# Engineering an antibody Fv against a Bacillus group-specific protein

The target is a group-specific protein from Bacillus.

Target sequence: MRKGYWNKSTALQVLHILLKEKYKMAEEDVLQTCDTKWVVANDLSTPLHNFWKNNPFRMLHDYNPEVYTIEKWEVIKRMRRKKRVGNKNTPIA

Starting Fv, with heavy (H:) and light (L:) chains each numbered sequentially: VH: EVQLVQSGAEVKKPGSSVKVSCKASGGTISNYEVSWVRQAPGQGLEWMGVIIPILDIINYAQKFQGRVTITADESTSTAYMELSSLRSEDTAVYYCARGGDDELGIAYWGQGTLVTVSS VL: NFMLTQPHSVSESPGKTVTISCTRSSGSIRGGYIQWYQQRPGSAPTTVIYENSKRPSGVPDRFSGSIDSSSNSASLTISGLKTEDEADYYCQSYAYSLSFSVFGGGTKLTVL

A model of the two together, with the target as the first chain:
């Protein structure tokens, strides 16, 4: 057994403190804001790797499955695809 | 292998206090949720509260707020639950429980401590 | 702030399938992961399902868990019932983003 600081529950409790106490982040902003760079910047990269395969949505879903739903994530992914397609078609000017 | 070993059964008078210990062997408590759950005779499981020692997090069920104190001694891997102003309806088996590494929920349960409150 | 309601008792014959329900009184059943605990008489509980549908190591696959948003409930399903499955079963969920835990009232399973 390695000496682990992190377990799944402890990581989600730290996430709770970050979202509700440190940043006081509005729930509607979380899925867009809390990407991999944000998680790394907040010292959660190790548990993100260990428990969530480096996928912040998996972590947010486990944190609060009612608020951070698959349906909401699909909307964000669809909006991101639209932005990429629009940027790809930006006129040279 | 992690085992949670609790202190022995106690008989208490109404108005007194009881302090139940829960020692983790084969593991630690510092970075885990340690919960206390009681069960009155013939009744269901009732959550009392939780401590996460390394985060200094302690949460109590509203019903026990003001009467329960949950603490931990990280150097001995032991959690404690103290219940004050005991009444006969506090007669129950008191369990400690620890979370797991890669799972939400309880991974390990103590053997239980019977606390009997009678005159 | 919510309750988890279970039937007081269920019974079924060996080899058959039983389903134990766990209904959430307010807010969505999806608002927190559901765990199931088995308690045999005179023993401490043990975990048979965590995170809605996952089994701990050593729990046979005839134990399964599910949730249903339309009835706002979770279910523990035990197939191929054995006499050793006779026990009390409790569902449990979290409130306020893992800060608090709520247990169902428990269900006594009798295997006849």
């Amino acid at each position: 057994m390695r000496k682990g600081y992190w377990n799944k529950s402890t990581a989600l409790q730290v996430l709770h403190i970050l979202l509700k106490e440190k940043y006081k982040m509005a729930e509607e902003d979380v899925l867009q804001t809390c990407d991999t760079k944000w998680v790394v910047a907040n010292d959660l990269s190790t548990p993100l790797h260990n428990f969530w395969k480096n996928n912040p949505f998996r972590m947010l879903h486990d944190y609060n499955p009612e608020v951070y739903t698959i349906e909401k994530w699909e909307v964000i992914k669809r909006m991101r695809r639209k932005k990429r397609v629009g940027n790809k078609n930006t006129p040279i000017a | 292998e992690v085992q949670l070993v609790q202190s022995g059964a106690e008989v208490k008078k109404p108005g007194s206090s009881v302090k139940v210990s829960c020692k983790a062997s084969g593991g630690t408590i510092s970075n885990y949720e340690v919960s206390w759950v009681r069960q009155a005779p013939g009744q269901g499981l009732e959550w009392m509260g939780v401590i996460i020692p390394i985060l200094d997090i302690i949460n109590y069920a509203q019903k026990f707020q003001g009467r329960v104190t949950i603490t931990a001694d990280e150097s001995t891997s032991t959690a404690y639950m103290e219940l004050s102003s005991l009444r006969s309806e506090d007669t129950a088996v008191y369990y400690c429980a620890r979370g797991g590494d890669d799972e939400l929920g309880i991974a390990y349960w103590g053997q239980g401590t019977l606390v009997t409150v009678s005159s | 702030n919510f309750m988890l309601t279970q039937p007081h008792s269920v019974s079924e014959s060996p080899g058959k399938t039983v389903t134990i329900s766990c209904t959430r009184s307010s807010g969505s059943i999806r608002g927190g992961y559901i765990q199931w605990y088995q308690q045999r008489p005179g023993s401490a509980p043990t975990t048979v399902i965590y995170e809605n549908s996952k089994r701990p190591s050593g729990v046979p696959d005839r134990f399964s868990g599910s949730i249903d948003s339309s009835s706002n409930s979770a279910s523990l399903t035990i197939s191929g019932l054995k006499t050793e499955d006779e026990a009390d079963y409790y569902c449990q969920s979290y409130a306020y983003s893992l800060s608090f835990s709520v247990f169902g009232g428990g269900t006594k399973l009798t295997v006849l």

All structures and effects on binding are computed rather than measured, and reflect how a structure prediction model judges the interface.

## The light-chain loops and CDR-H2

Introduced into the starting Fv, L:G31S and L:L98I produce a predicted gain in binding. In CDR-L1, L:Ser31 only brushes target Asn64, Pro65 and Glu66, as the glycine does. In CDR-L3, L:Leu98 rests against target Leu12 and hydrogen-bonds through its backbone to Gln13, whereas isoleucine merely grazes target His16. These contacts do not explain the gain. The design becomes the parent, on which further swaps are made.

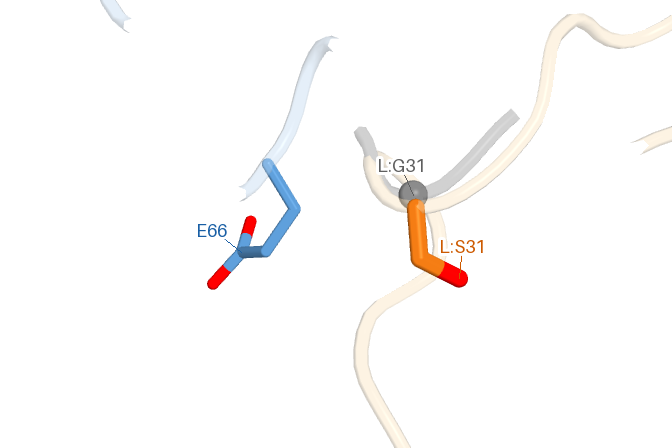
L:G31S near target Glu66, with the old side chain gray, the new one orange and target residues blue. The close-ups each come from a single predicted structure, whose polar contacts are dashed; the description keeps to bonds found in a majority of the models.

Applied to this parent, H:I52L, H:I54G and H:E103G are predicted to be highly detrimental to binding. In the parent, H:Ile52 lies against target Gln13 and H:Ile54 against target Tyr5, while H:Glu103 has no steady partner. The variant cannot be placed reliably on the target, and no single swap can be blamed.

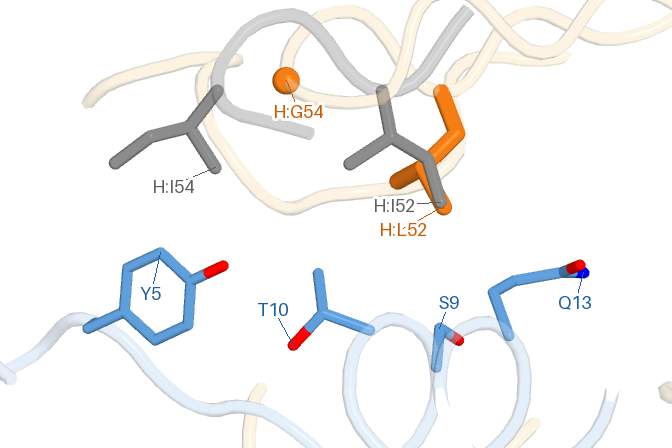
H:I52L and H:I54G with target Tyr5, Ser9, Thr10 and Gln13.

By the model's reckoning, the design with H:I52L, H:D56G and H:G100S is a stronger binder than the parent. H:Leu52 keeps the contact with target Gln13 and adds Thr10, perhaps because leucine branches farther from the backbone. Position H:56 stays off the target, and H:100 still only skims target Asn7. The credit cannot be divided, and all three swaps carry forward.

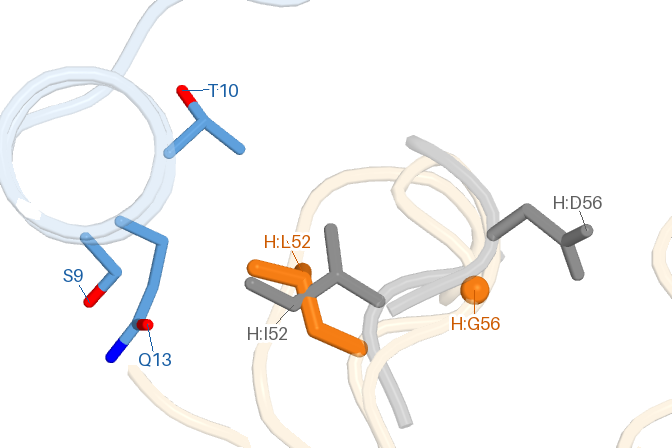
H:I52L and H:D56G with target Ser9, Thr10 and Gln13.

Under H:I54G alone, predicted affinity moves sharply downward. Glycine has no side chain to replace isoleucine against the ring of target Tyr5, and H:Asn31 loses its hydrogen bond to the backbone of target Gly4. In this background, the hydrophobic contact appears to steady the target's N-terminal loop. The parent is kept.

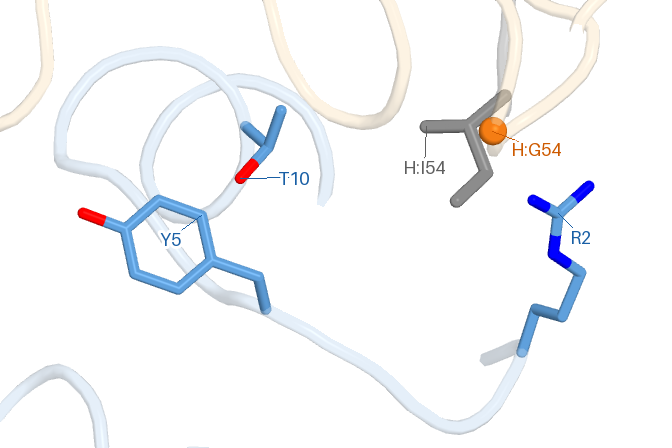
H:I54G with target Arg2, Tyr5 and Thr10.

## Around target Asp62 to Glu66

For L:S28K, L:E51Y and L:S97M together, the forecast is a severe impairment of binding. In the parent, L:Ser28 touches target Glu66, and L:Glu51 sits near the like-charged target Asp62. L:Ser97 fits against target Tyr63 and Asn64, with a backbone hydrogen bond to His16. The larger side chains may crowd this surface, but the variant has no trustworthy pose to show it, and is set aside.

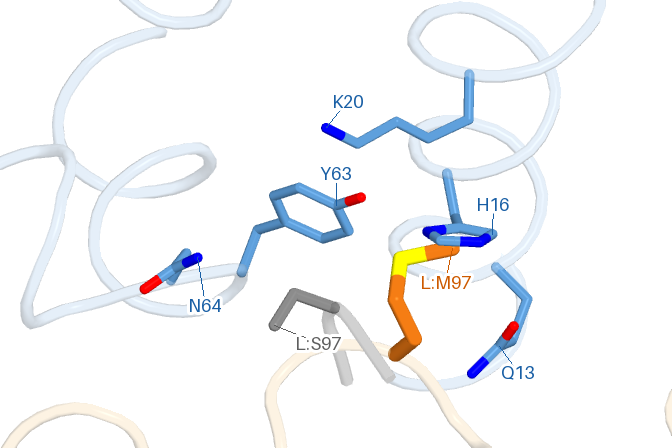
L:S97M laid onto the parent's pose, with target Gln13, His16, Lys20, Tyr63 and Asn64.

Introducing L:S28K by itself increases predicted affinity. Lysine lies against target Glu66 just as serine does. Its positive charge plausibly suits the acidic neighbour, although no salt bridge appears. The preceding loss therefore probably involves one or both of the other swaps. L:Lys28 joins the parent.

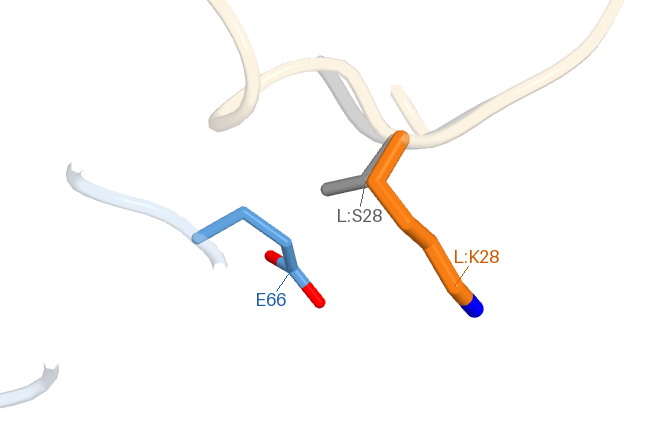
L:S28K beside target Glu66.

Made in the new parent, H:I58T and the reversion L:K28S produce a predicted loss in binding. Neither residue at H:58 has a steady target contact, and L:28 still meets target Glu66, now without a complementary charge. CDR-H2 also loses packing against target Thr10 and Gln13. Removing the lysine may account for the result, though H:I58T could contribute. Neither swap is kept.

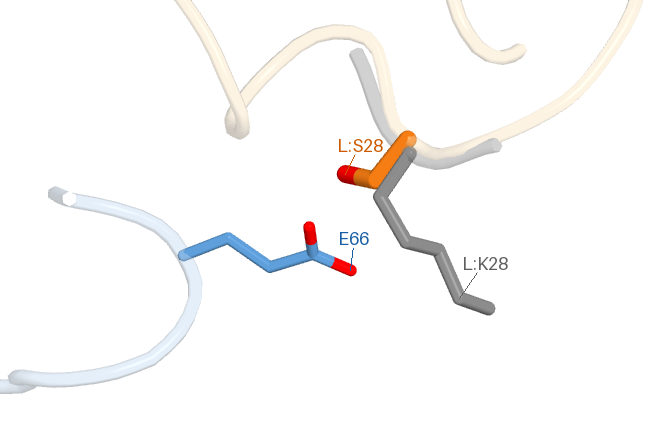
L:K28S beside target Glu66.

## Hydrophobic side chains of the heavy chain

Applied to the parent bearing L:Lys28, H:I54G is predicted to be strongly detrimental. Here isoleucine contacts both Arg2 and Tyr5 of the target, and glycine holds neither. Nearby, H:Ile57 comes away from target Gln13. Contacts gained with target Ser9 and Gln13 elsewhere apparently do not compensate, and the parent stands.

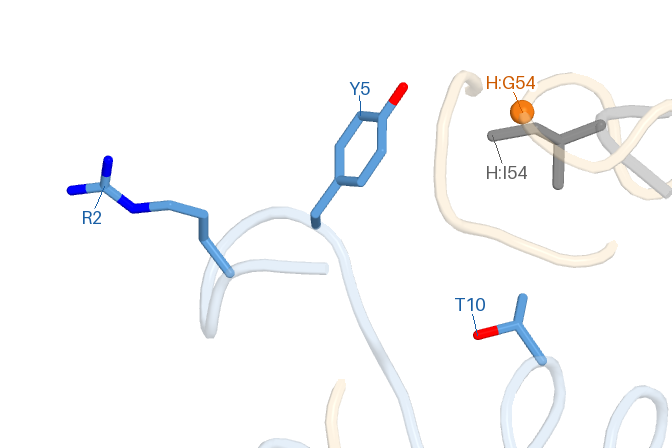
H:I54G with target Arg2, Tyr5 and Thr10.

As modelled, the H:L104F design is a far weaker binder than the parent. In CDR-H3, H:Leu104 nestles among target Lys8, Leu12 and Asp62, but phenylalanine makes no lasting contact. The site probably accommodates a branched aliphatic group better than a larger, rigid ring. A salt bridge gained between L:Glu51 and target Lys8 does not rescue the design.

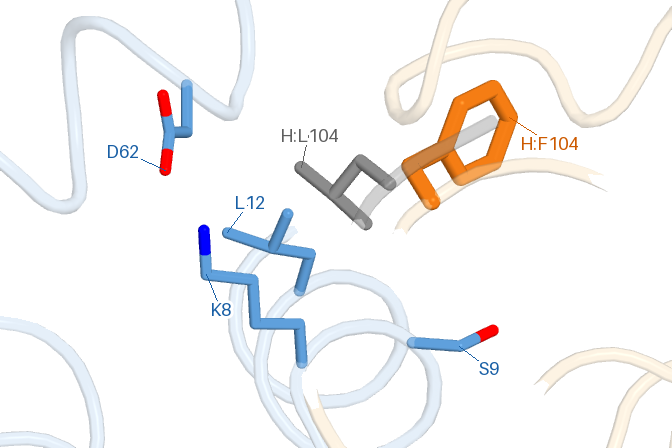
H:L104F with target Lys8, Ser9, Leu12 and Asp62.

## CDR-L3 and the surrounding loops

Under L:Y96F and L:S97K, computed affinity falls steeply. L:Phe96 touches target Leu12, Gln13 and Tyr63 but lacks the tyrosine's backbone hydrogen bond to Gln13. L:Lys97 stays against target Tyr63 while losing the serine's backbone hydrogen bonds to His16 and Tyr63. Because these are main-chain bonds, the loop has probably shifted. The design is dropped, despite a new salt bridge from L:Lys28 to target Glu66.

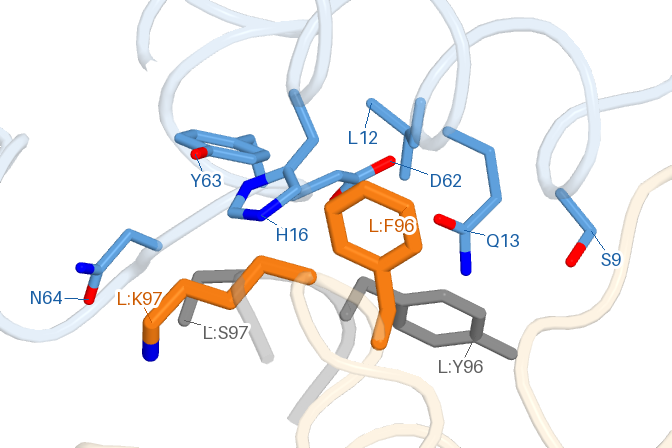
L:Y96F and L:S97K with target Ser9, Leu12, Gln13, His16, Asp62, Tyr63 and Asn64.

For L:K28S with L:I98S, the prediction is impaired binding. Neither isoleucine nor serine at L:98 holds the target steadily. L:Ser28 remains against target Glu66, but L:Arg30 loses its packing there, and L:Tyr96 loses its backbone bond to target Gln13. The missing charge may again matter, though the swaps are not separated. The parent is unchanged.

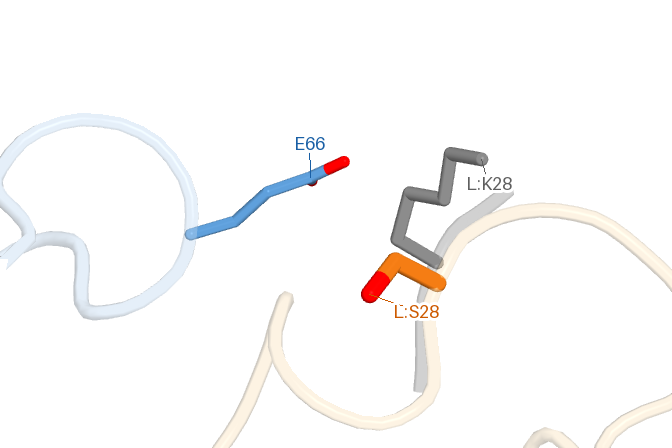
L:K28S next to target Glu66.

Introducing H:E33D, H:I54G and L:K28S leaves predicted affinity about the same. In CDR-H1, H:Glu33 rests on target Ser9, while the shorter aspartate hydrogen-bonds to both Asn7 and Ser9. H:Gly54 gives up most contact with target Arg2 and Tyr5, but H:Asn31 and H:Leu55 now reach target Trp6. L:Ser28 adds a hydrogen bond to target Glu66. This altered grip seems to offset the missing isoleucine, but with no net gain the parent stays.

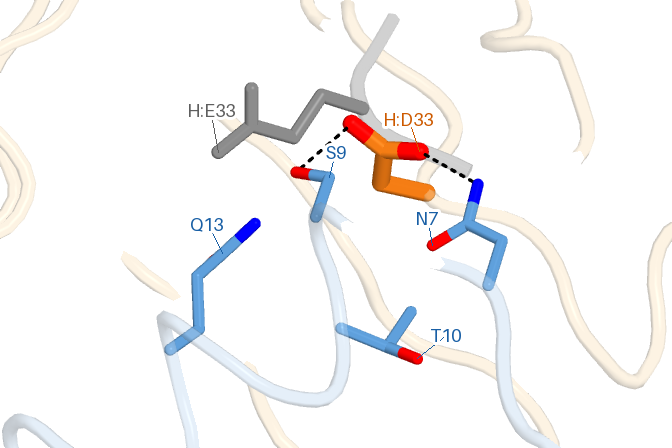
H:E33D with target Asn7, Ser9, Thr10 and Gln13.

Placed in the parent, L:S97V and L:S99L produce a modelled loss in binding. L:Val97 touches target His16 and Tyr63 without the serine's backbone hydrogen bonds to them. L:Leu99 likewise replaces a hydrogen bond to target Gln13 with simple packing. Nonpolar contact appears a poor exchange on this polar patch, and both serines are retained.

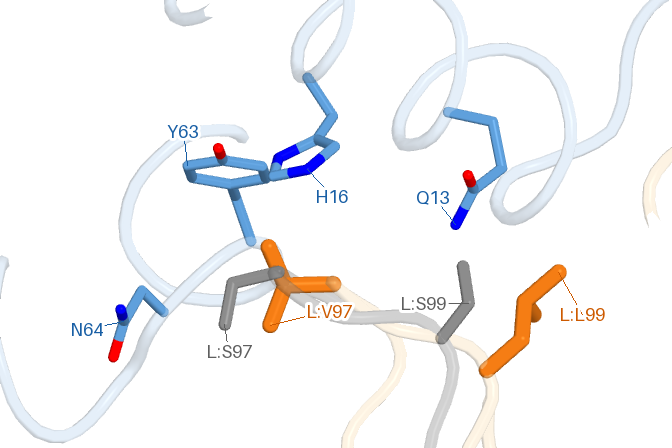
L:S97V and L:S99L with target Gln13, His16, Tyr63 and Asn64.

## The target loops at Tyr5 and Pro65

Applied together, H:I54G, L:K28S and L:F100I are predicted to benefit binding. H:Gly54 only grazes target Tyr5, where isoleucine covers Arg2 and Tyr5. H:Asn31 moves its hydrogen bond from the backbone of target Tyr5 to that of Trp6, packs against Trp6 and pairs backbone to backbone with Asn7. L:Ser28 again hydrogen-bonds to target Glu66. Position L:100 has no steady target contact before or after, so any effect there is presumably indirect. The three swaps carry forward as a set.

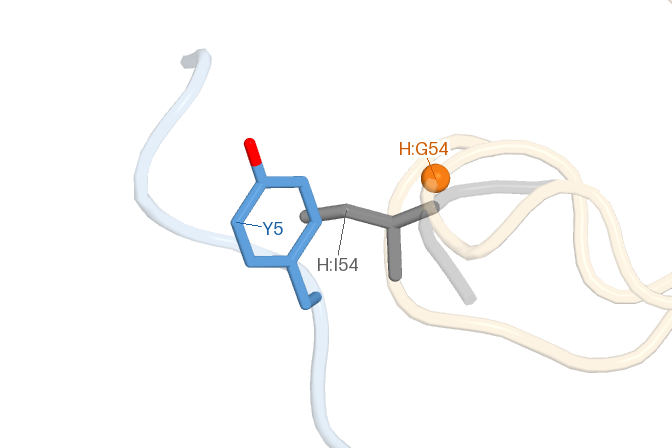
H:I54G near target Tyr5, with the old binder laid onto the new pose.

By the model's estimate, the design with H:G54I, L:I98L and L:I100Y binds more weakly than this new parent. H:Ile54 regains target Tyr5, but H:Asn31 lets go of target Trp6 and returns to bonding with Gly4 and Thr10. L:98 loses its faint touch on target His16, and L:100 remains out of contact. The two grips on the N-terminal loop may be alternatives that do not add together. These swaps are discarded.

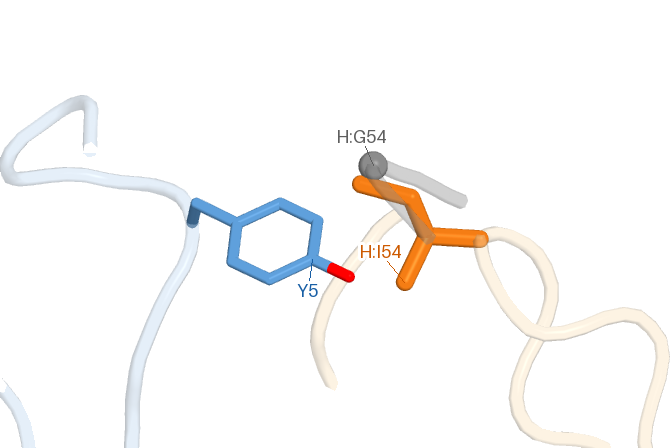
H:G54I beside target Tyr5.

Under H:S100L and L:S31P, expected affinity drops sharply. In the parent, the backbone of H:Ser100 hydrogen-bonds to target Asn7, and L:Ser31 skirts target Tyr63 through Glu66. Leucine adds bulk and proline restricts the backbone, so either could distort its loop. No dependable pose emerges, which leaves the cause open and the parent in place.

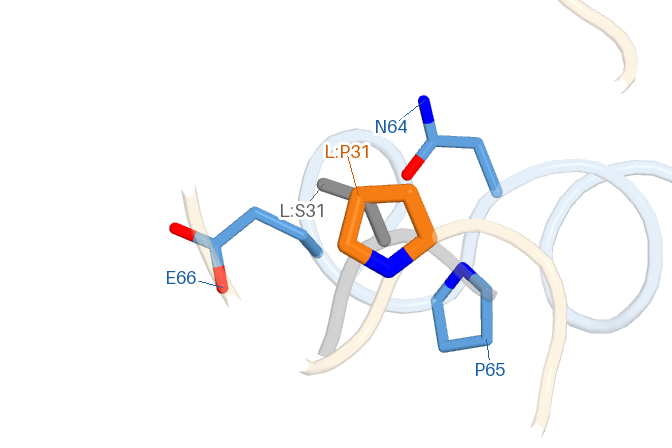
L:S31P laid onto the parent's pose, with target Asn64, Pro65 and Glu66.

## The whole interface

The best design is the parent formed by H:I54G, L:K28S and L:F100I. It differs from the start by H:I52L, H:I54G, H:D56G, H:G100S, L:G31S, L:L98I and L:F100I. Its interface is modelled with confidence, and it is predicted to bind far better than the starting Fv.

Final sequence: VH: EVQLVQSGAEVKKPGSSVKVSCKASGGTISNYEVSWVRQAPGQGLEWMGVILPGLGIINYAQKFQGRVTITADESTSTAYMELSSLRSEDTAVYYCARGSDDELGIAYWGQGTLVTVSS VL: NFMLTQPHSVSESPGKTVTISCTRSSGSIRSGYIQWYQQRPGSAPTTVIYENSKRPSGVPDRFSGSIDSSSNSASLTISGLKTEDEADYYCQSYAYSISISVFGGGTKLTVL

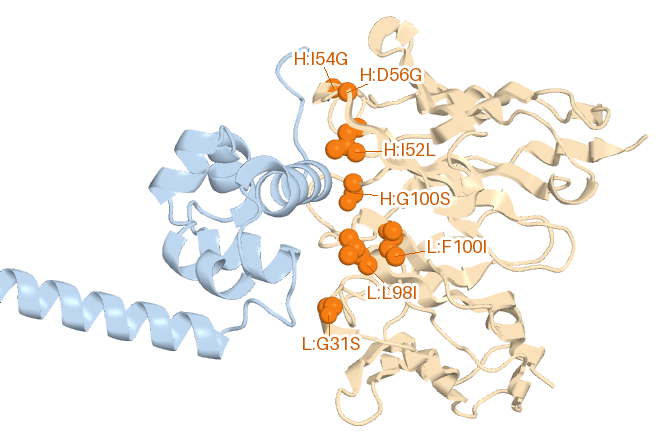
The final complex, with the target pale blue, the binder pale orange and side chains that differ from the start as orange spheres.

The predictions favor a heavy chain that follows the target's N-terminal loop into the adjoining helix. H:Asn31 and H:Glu33 supply polar side chains for target Trp6, Asn7 and Ser9, while the backbones of H:Ser100 and H:Asp101 bond to target Asn7 and Lys8. Aliphatic residues at H:52, H:55, H:57 and H:104 provide packing, with leucine strongly preferred to phenylalanine at H:104.

On the light chain, they favor tyrosines at L:33, L:94 and L:96, which combine packing with hydrogen bonds to target Asp62, Gln13 and Ser9, respectively. Small polar residues suit L:97 and L:99 beside target His16. Bulkier residues at those two positions are best avoided, as is H:Leu100 paired with L:Pro31, although this evidence comes from combined swaps.

The preferences at H:54 and L:28 depend on context. Single swaps favor isoleucine against target Tyr5 and lysine beside target Glu66. Glycine and serine come out ahead only together with L:Ile100, in a predicted pose that engages target Trp6, so those three residues are best kept together.